Target, UPF0178 protein AHA_0543 from Aeromonas hydrophila: MPIWVDADACPIPVKEILYRAAHRAQVVTTLVANQGLRVPPSPFIKTQQVEKGFDVADHVIAQQVKPGDLVITGDIPLASWVIDAGGEALNPRGEIYTRETIKARLGMRNFMEELRSAGVQTGGPAPLNAADKQRFANALDKWLIRGKLS

Starting nanobody, numbered sequentially along its chain: QVQLVESGGGMVQPGGSLRLSCAASGFTFSGYFMSWVRRAPGKGPEWVSTISRSSLLDYYADSVKGRFTISRDNAKNTLYLQMNSLKPEDTALYYCARKSLRSLLTPGADHWGQGTQVTVSS

Folding the sequences together gives this model.
Amino acid sequence: MPIWVDADACPIPVKEILYRAAHRAQVVTTLVANQGLRVPPSPFIKTQQVEKGFDVADHVIAQQVKPGDLVITGDIPLASWVIDAGGEALNPRGEIYTRETIKARLGMRNFMEELRSAGVQTGGPAPLNAADKQRFANALDKWLIRGKLS
Amino acid sequence: QVQLVESGGGMVQPGGSLRLSCAASGFTFSGYFMSWVRRAPGKGPEWVSTISRSSLLDYYADSVKGRFTISRDNAKNTLYLQMNSLKPEDTALYYCARKSLRSLLTPGADHWGQGTQVTVSS
């Protein structure tokens, strides 16, 4: 029942939440990144370094995810793959992916592409705030509790 | 080798229905997301729909939502597209496509069939 993290796309405060949770719950958490990561020493915190490249970390995670695993990602294709494999996907801002939320996210992607085609500059996502961090921690704790009961 | 063979196309009047099939061979069909992609005359490829390996997830282009239904039968290695309420703008060559992670919701694919023609005209 491991946790997988695309660490290059994961905000530092979210990684810190994951480090504490991995230690507390004794759940193996593997951070996949294109560079070496400094992580707390723990038998439950693993790193996997991959080559630089678009989607390389996502491919590595997709190849290894099994039923019951949790994947921390904001990437819709990876979230879809994970849910189809019987795993669960959690956005760094605390959103649990479902069929409905994936469909809503796809609508937003299409809208942003229409704005870009019209020459409108779009901003990136807002910075992570305290409410985002709390939402993420709560969702992660909920997942951990379910894993202990099974 | 990977083969994808589409069938079920034809001519229909607006408002009509068709069911497309795609017979897959040469790979583990149940291990791949599958899509329908169409190419209208004089246009580039347009993604239509994608279905996950288990059929748990299905996705549709806005232009076909509510009218088209993608499905699969992994025991028969067959992908389907049920097309209802067809419109003249649905006229196209329809391709069965095997998807990779990169291409799930795009017109791209790692393997294609030869296509089946759908023509909607009065």

All structures and binding outcomes here are computed predictions, and none comes from an experiment.

## Candidate 1

What happens when the binder takes S52R, Y59L and L101Y together?

Prediction: Binding is much weaker in the model, so the start remains the running best. Originally, binder S52 and Y59 hydrogen-bond to target D84 and S80 respectively, while L101 rests against target D58, P77 and W81. The candidate has no reliable bound arrangement, and no single replacement can be blamed.

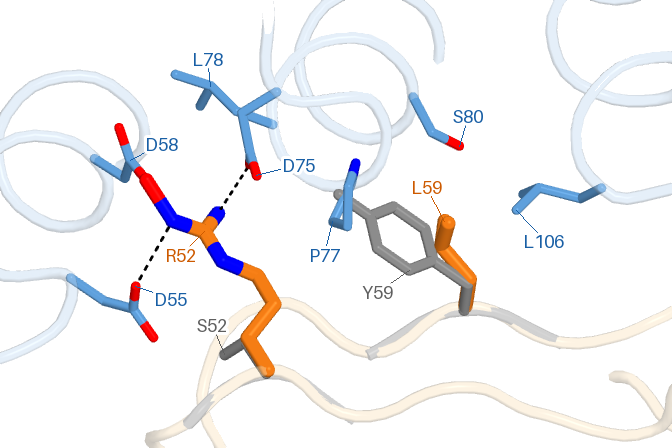
Y59L and S52R, with the old binder overlaid on the new pose, old side chains gray, new ones orange, and target residues including P77, S80 and L106 blue. Throughout, dashed lines are the polar contacts of just the one model drawn; some don't hold up in repeat predictions, and the text doesn't count them.

## Candidate 2

How does L101P, in the binder's CDR3 loop, fare alone?

Prediction: The candidate is far less likely to bind, by the model, and is dropped. Proline shortens the side chain that meets target D58, P77 and W81 and restricts the backbone. Either might matter in this sequence, but the complex is too uncertain to tell.

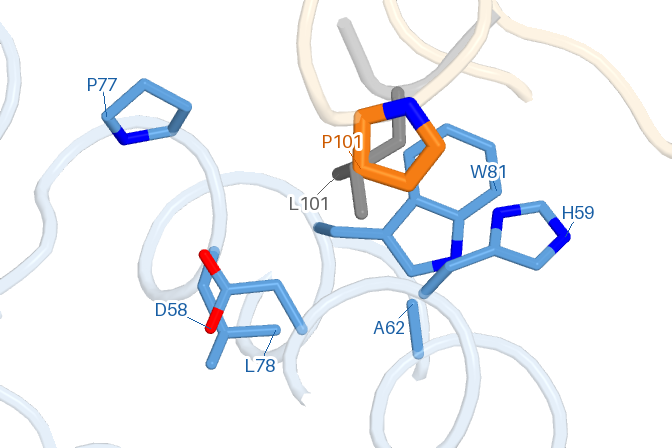
L101P with target D58, P77 and W81.

## Candidate 3

What does a larger ring in CDR1, F33W, do?

Prediction: Modelled binding is stronger, and F33W joins the running best. Both rings contact target S80 and W81, but tryptophan trades target D84 for L106, a nonpolar partner that may suit it better. Elsewhere, binder R102 gains a salt bridge to target D75 and binder Y59 a hydrogen bond to the target's K103 backbone, while binder R53 loses its salt bridge to target D84.

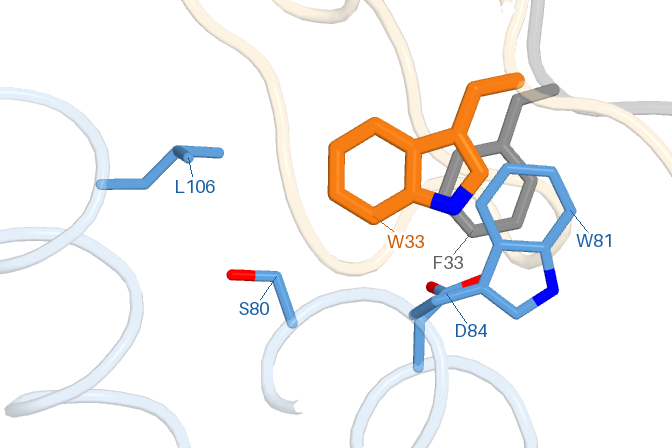
F33W with target S80, W81, D84 and L106.

## Candidate 4

What follows from S54H in CDR2?

Prediction: The replacement is expected to impair binding, so serine stays. Serine hydrogen-bonds to target D84 through both backbone and side chain. Histidine lies against D84 but keeps only the backbone bond, a loss that may outweigh the return of binder R53's salt bridge.

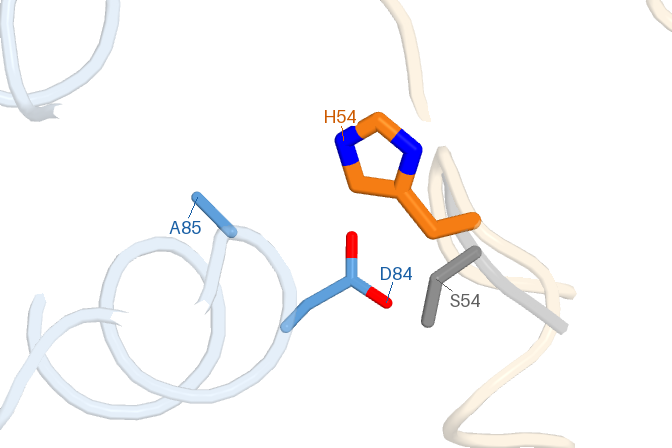
S54H with target D84 and A85.

## Candidate 5

How does the binder respond to L57F, also in CDR2?

Prediction: It is more likely to bind, by the model, and L57F is carried forward. In the running best, leucine contacts only target K103. Phenylalanine spreads across target I83, D84, R99, I102 and K103, probably because its broad ring can cover both the isoleucines and the carbon stretches of the charged side chains.

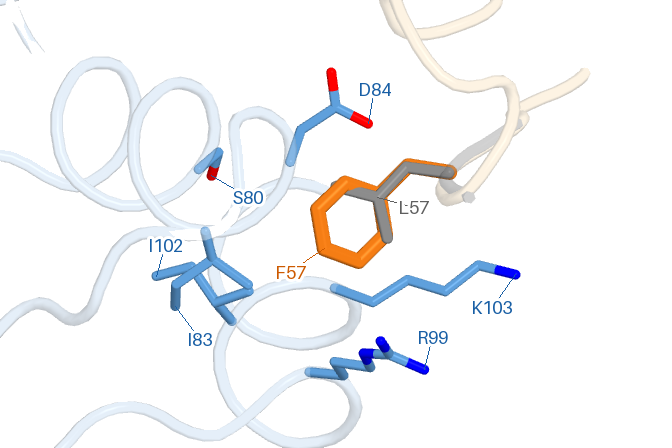
L57F with target I83, D84, R99, I102 and K103.

## Candidate 6

What comes of combining G31N, R53G and L101P?

Prediction: Computed binding is slightly stronger, and all three enter the running best. Binder position 31 only grazes target W81, before and after. G53 gives up arginine's contact with W81 but keeps the backbone bond to target D84. P101 retains target P77 and W81, adds A62, and leaves D58, H59 and L78. Binder Y32 also gains a hydrogen bond to target Q63 and contact with W81.

Given candidate 2, proline's effect seems to depend on the surrounding sequence, though which replacement accommodates it is unknown.

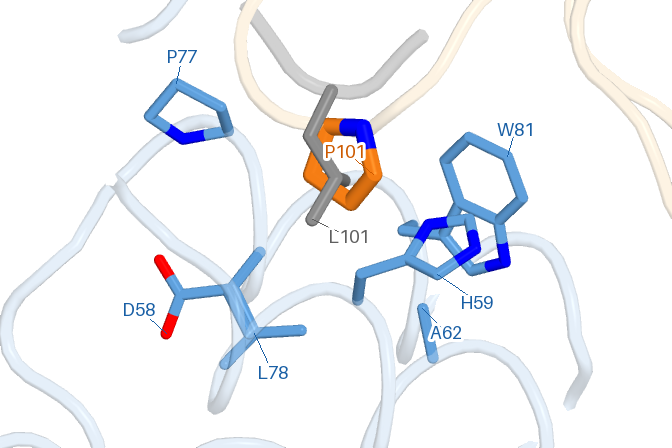
L101P with target A62, P77 and W81.

## Candidate 7

Where do S54R, Y59E and L105Y lead together?

Prediction: They are expected to impair binding greatly, and none is kept. R54 lacks serine's side-chain bond to target D84. E59 touches target G107 in place of tyrosine's contacts with K103 and L106. In CDR3, Y105 keeps target L106 and exchanges N110 for M112. The losses at binder positions 54 and 59 are plausible causes, but the effects cannot be separated.

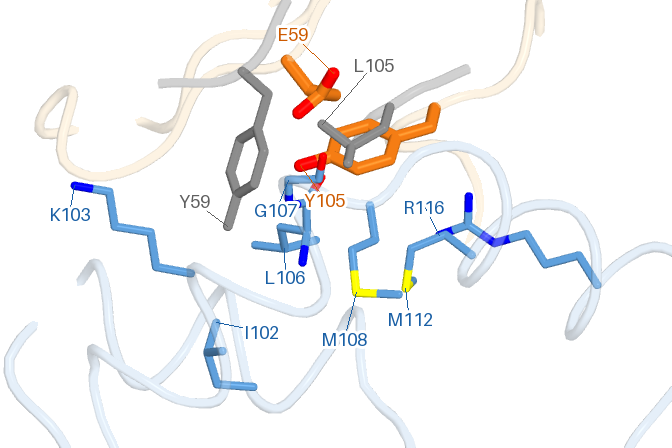
Y59E and L105Y with target K103, L106, G107 and M112.

## Candidate 8

What if P101K puts a positive charge in CDR3?

Prediction: By the model, binding becomes far less likely, so proline stays. Lysine keeps target P77 and W81 and forms salt bridges with target D58 and D75, but binder Y32 loses its bond to target Q63 and its contact with W81. Those losses, and the cost of partly burying a charge, may exceed what the bridges return.

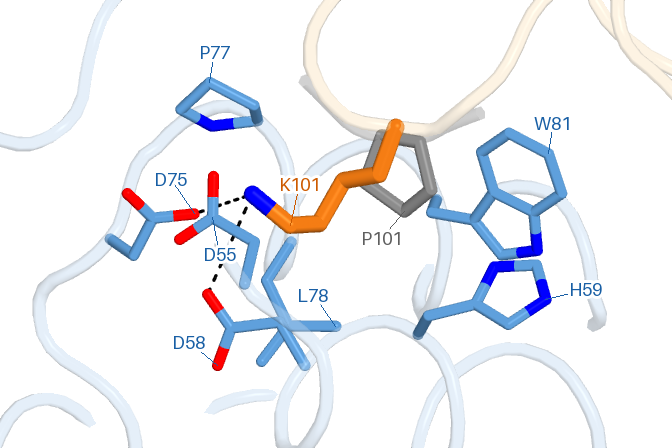
P101K with target D58, D75, P77 and W81.

## Candidate 9

How does a smaller side chain in CDR2, Y59V, compare?

Prediction: Modelled binding is weaker, and tyrosine remains. Valine still meets target L106, but loses both the packing against K103 and the hydrogen bond to its backbone. Tyrosine's reach and hydroxyl probably both help here.

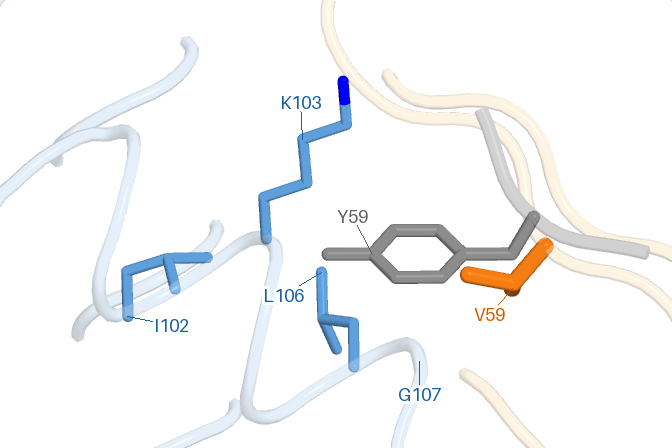
Y59V with target K103 and L106.

## Candidate 10

What is the effect of K99M in CDR3?

Prediction: Computed binding is far weaker, and the replacement is discarded. Lysine only brushes target W81, and the methionine variant cannot be placed reliably on the target. Direct contacts do not explain the result; lysine may support the loop's shape.

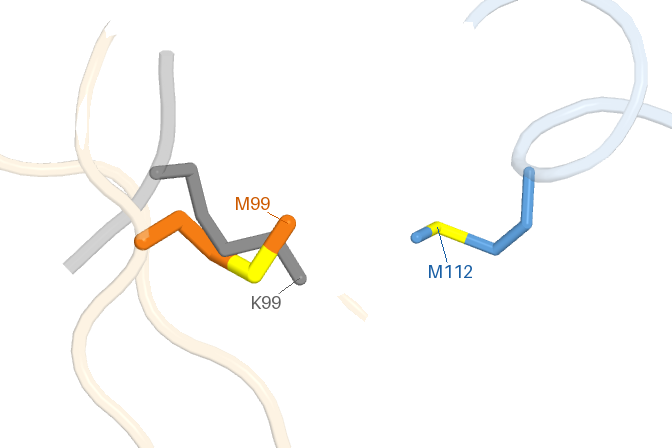
K99M with target M112.

## Candidate 11

What does S54H do in the present running best?

Prediction: Modelled binding is essentially unchanged, and serine is retained. This time histidine preserves both the backbone and side-chain bonds to target D84 and adds one to that residue's backbone. Together with candidate 4, this suggests that keeping the side-chain bond matters more than which residue supplies it.

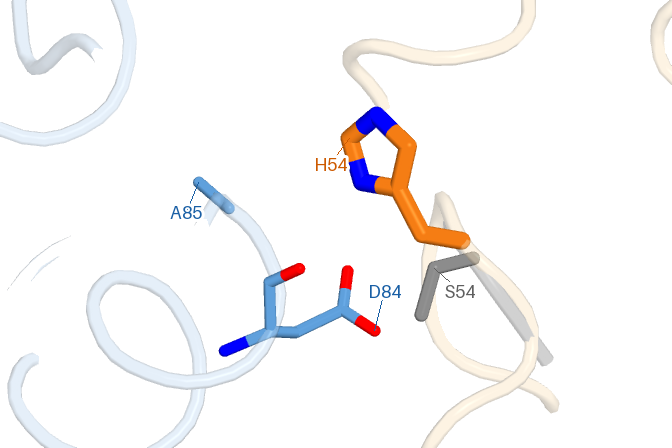
S54H with target D84 and A85.

## Candidate 12

How does Y32H, a change of ring in CDR1, turn out?

Prediction: The candidate is about as likely to bind, by the model, and is not adopted. Histidine keeps tyrosine's contact with target W81 but loses its packing and hydrogen bond with Q63, which suggests that Q63 contributes little.

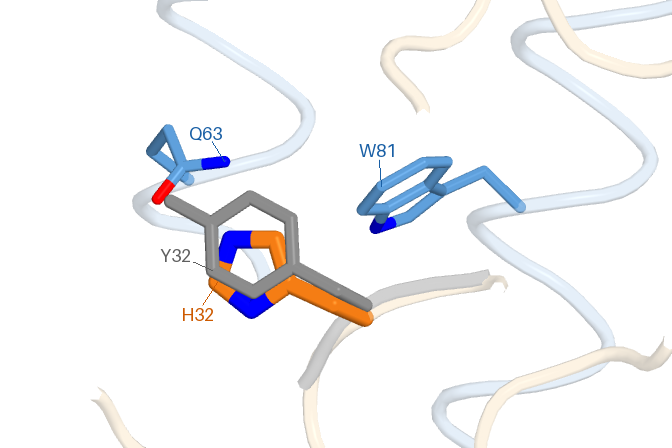
Y32H with target Q63 and W81.

## Candidate 13

What happens when S100T adds a methyl group in CDR3?

Prediction: Computed binding stays about level, and the running best stands. Serine skims target H59 and W81, and threonine skims only W81, so the methyl probably has little to engage.

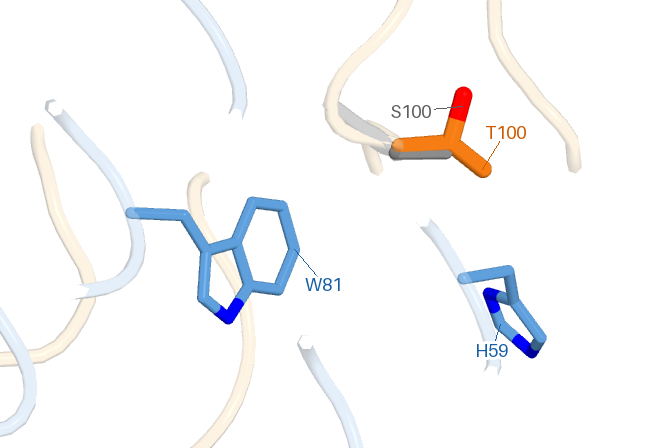
S100T with target H59 and W81.

## Candidate 14

What if F57D places a negative charge in CDR2?

Prediction: It is expected to impair binding, so phenylalanine stays. Aspartate forms salt bridges with target R99 and K103, but gives up the ring's broad packing and sits near the negative target D84. Binder D58 also loses its bridge to K103. Lost packing and repulsion likely outweigh the new charge pairs.

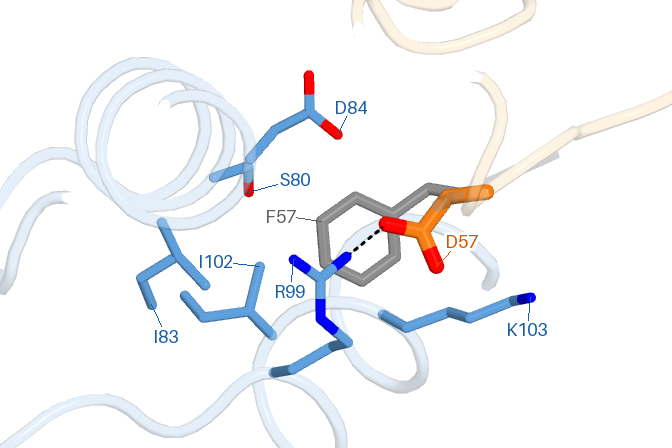
F57D with target I83, D84, R99 and K103.

## Candidate 15

What does S52A, which removes a CDR2 hydroxyl, do?

Prediction: Binding is weaker in the model, and serine is kept. Alanine still touches target D84 but cannot make serine's hydrogen bond. A new bond from binder W33 to D84 apparently does not compensate.

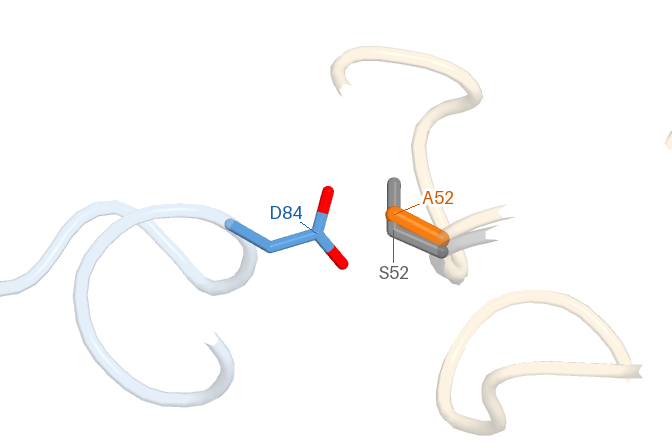
S52A with target D84.

## What the predictions favor

The overall best is candidate 6, which carries G31N, F33W, R53G, L57F and L101P and has much stronger predicted binding than the start.

Final sequence: QVQLVESGGGMVQPGGSLRLSCAASGFTFSNYWMSWVRRAPGKGPEWVSTISGSSLFDYYADSVKGRFTISRDNAKNTLYLQMNSLKPEDTALYYCARKSPRSLLTPGADHWGQGTQVTVSS

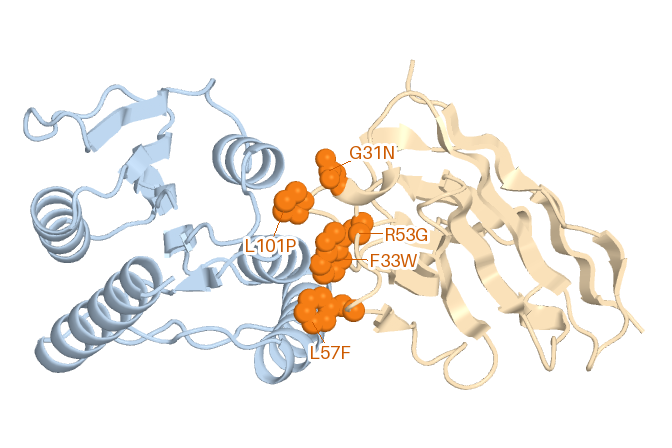
The final complex, with the target pale blue, the binder pale orange and the side chains that differ from the start as orange spheres.

The predictions favor large aromatic side chains at three binder positions: W33 against target S80, W81 and L106, F57 across the patch around target I83 and I102, and Y59 reaching target K103 and L106. They also favor hydrogen-bond donors around target D84, supplied by the side chains of binder S52 and S54 and the backbone at 53 and 54. Histidine can serve at 54, apparently when it keeps the side-chain bond.

In CDR3, nonpolar P101 and L104 cover target P77 and W81, and L105 meets target L106, although proline is tolerated only in the later sequence. Binder positions 32 and 100 accept the modest replacements tried.

The predictions argue against removing the hydroxyl at binder position 52, shrinking Y59, or trading packing for charge with aspartate at 57 or lysine at 101, even where salt bridges form. They also favor keeping binder K99, however little of the target it touches.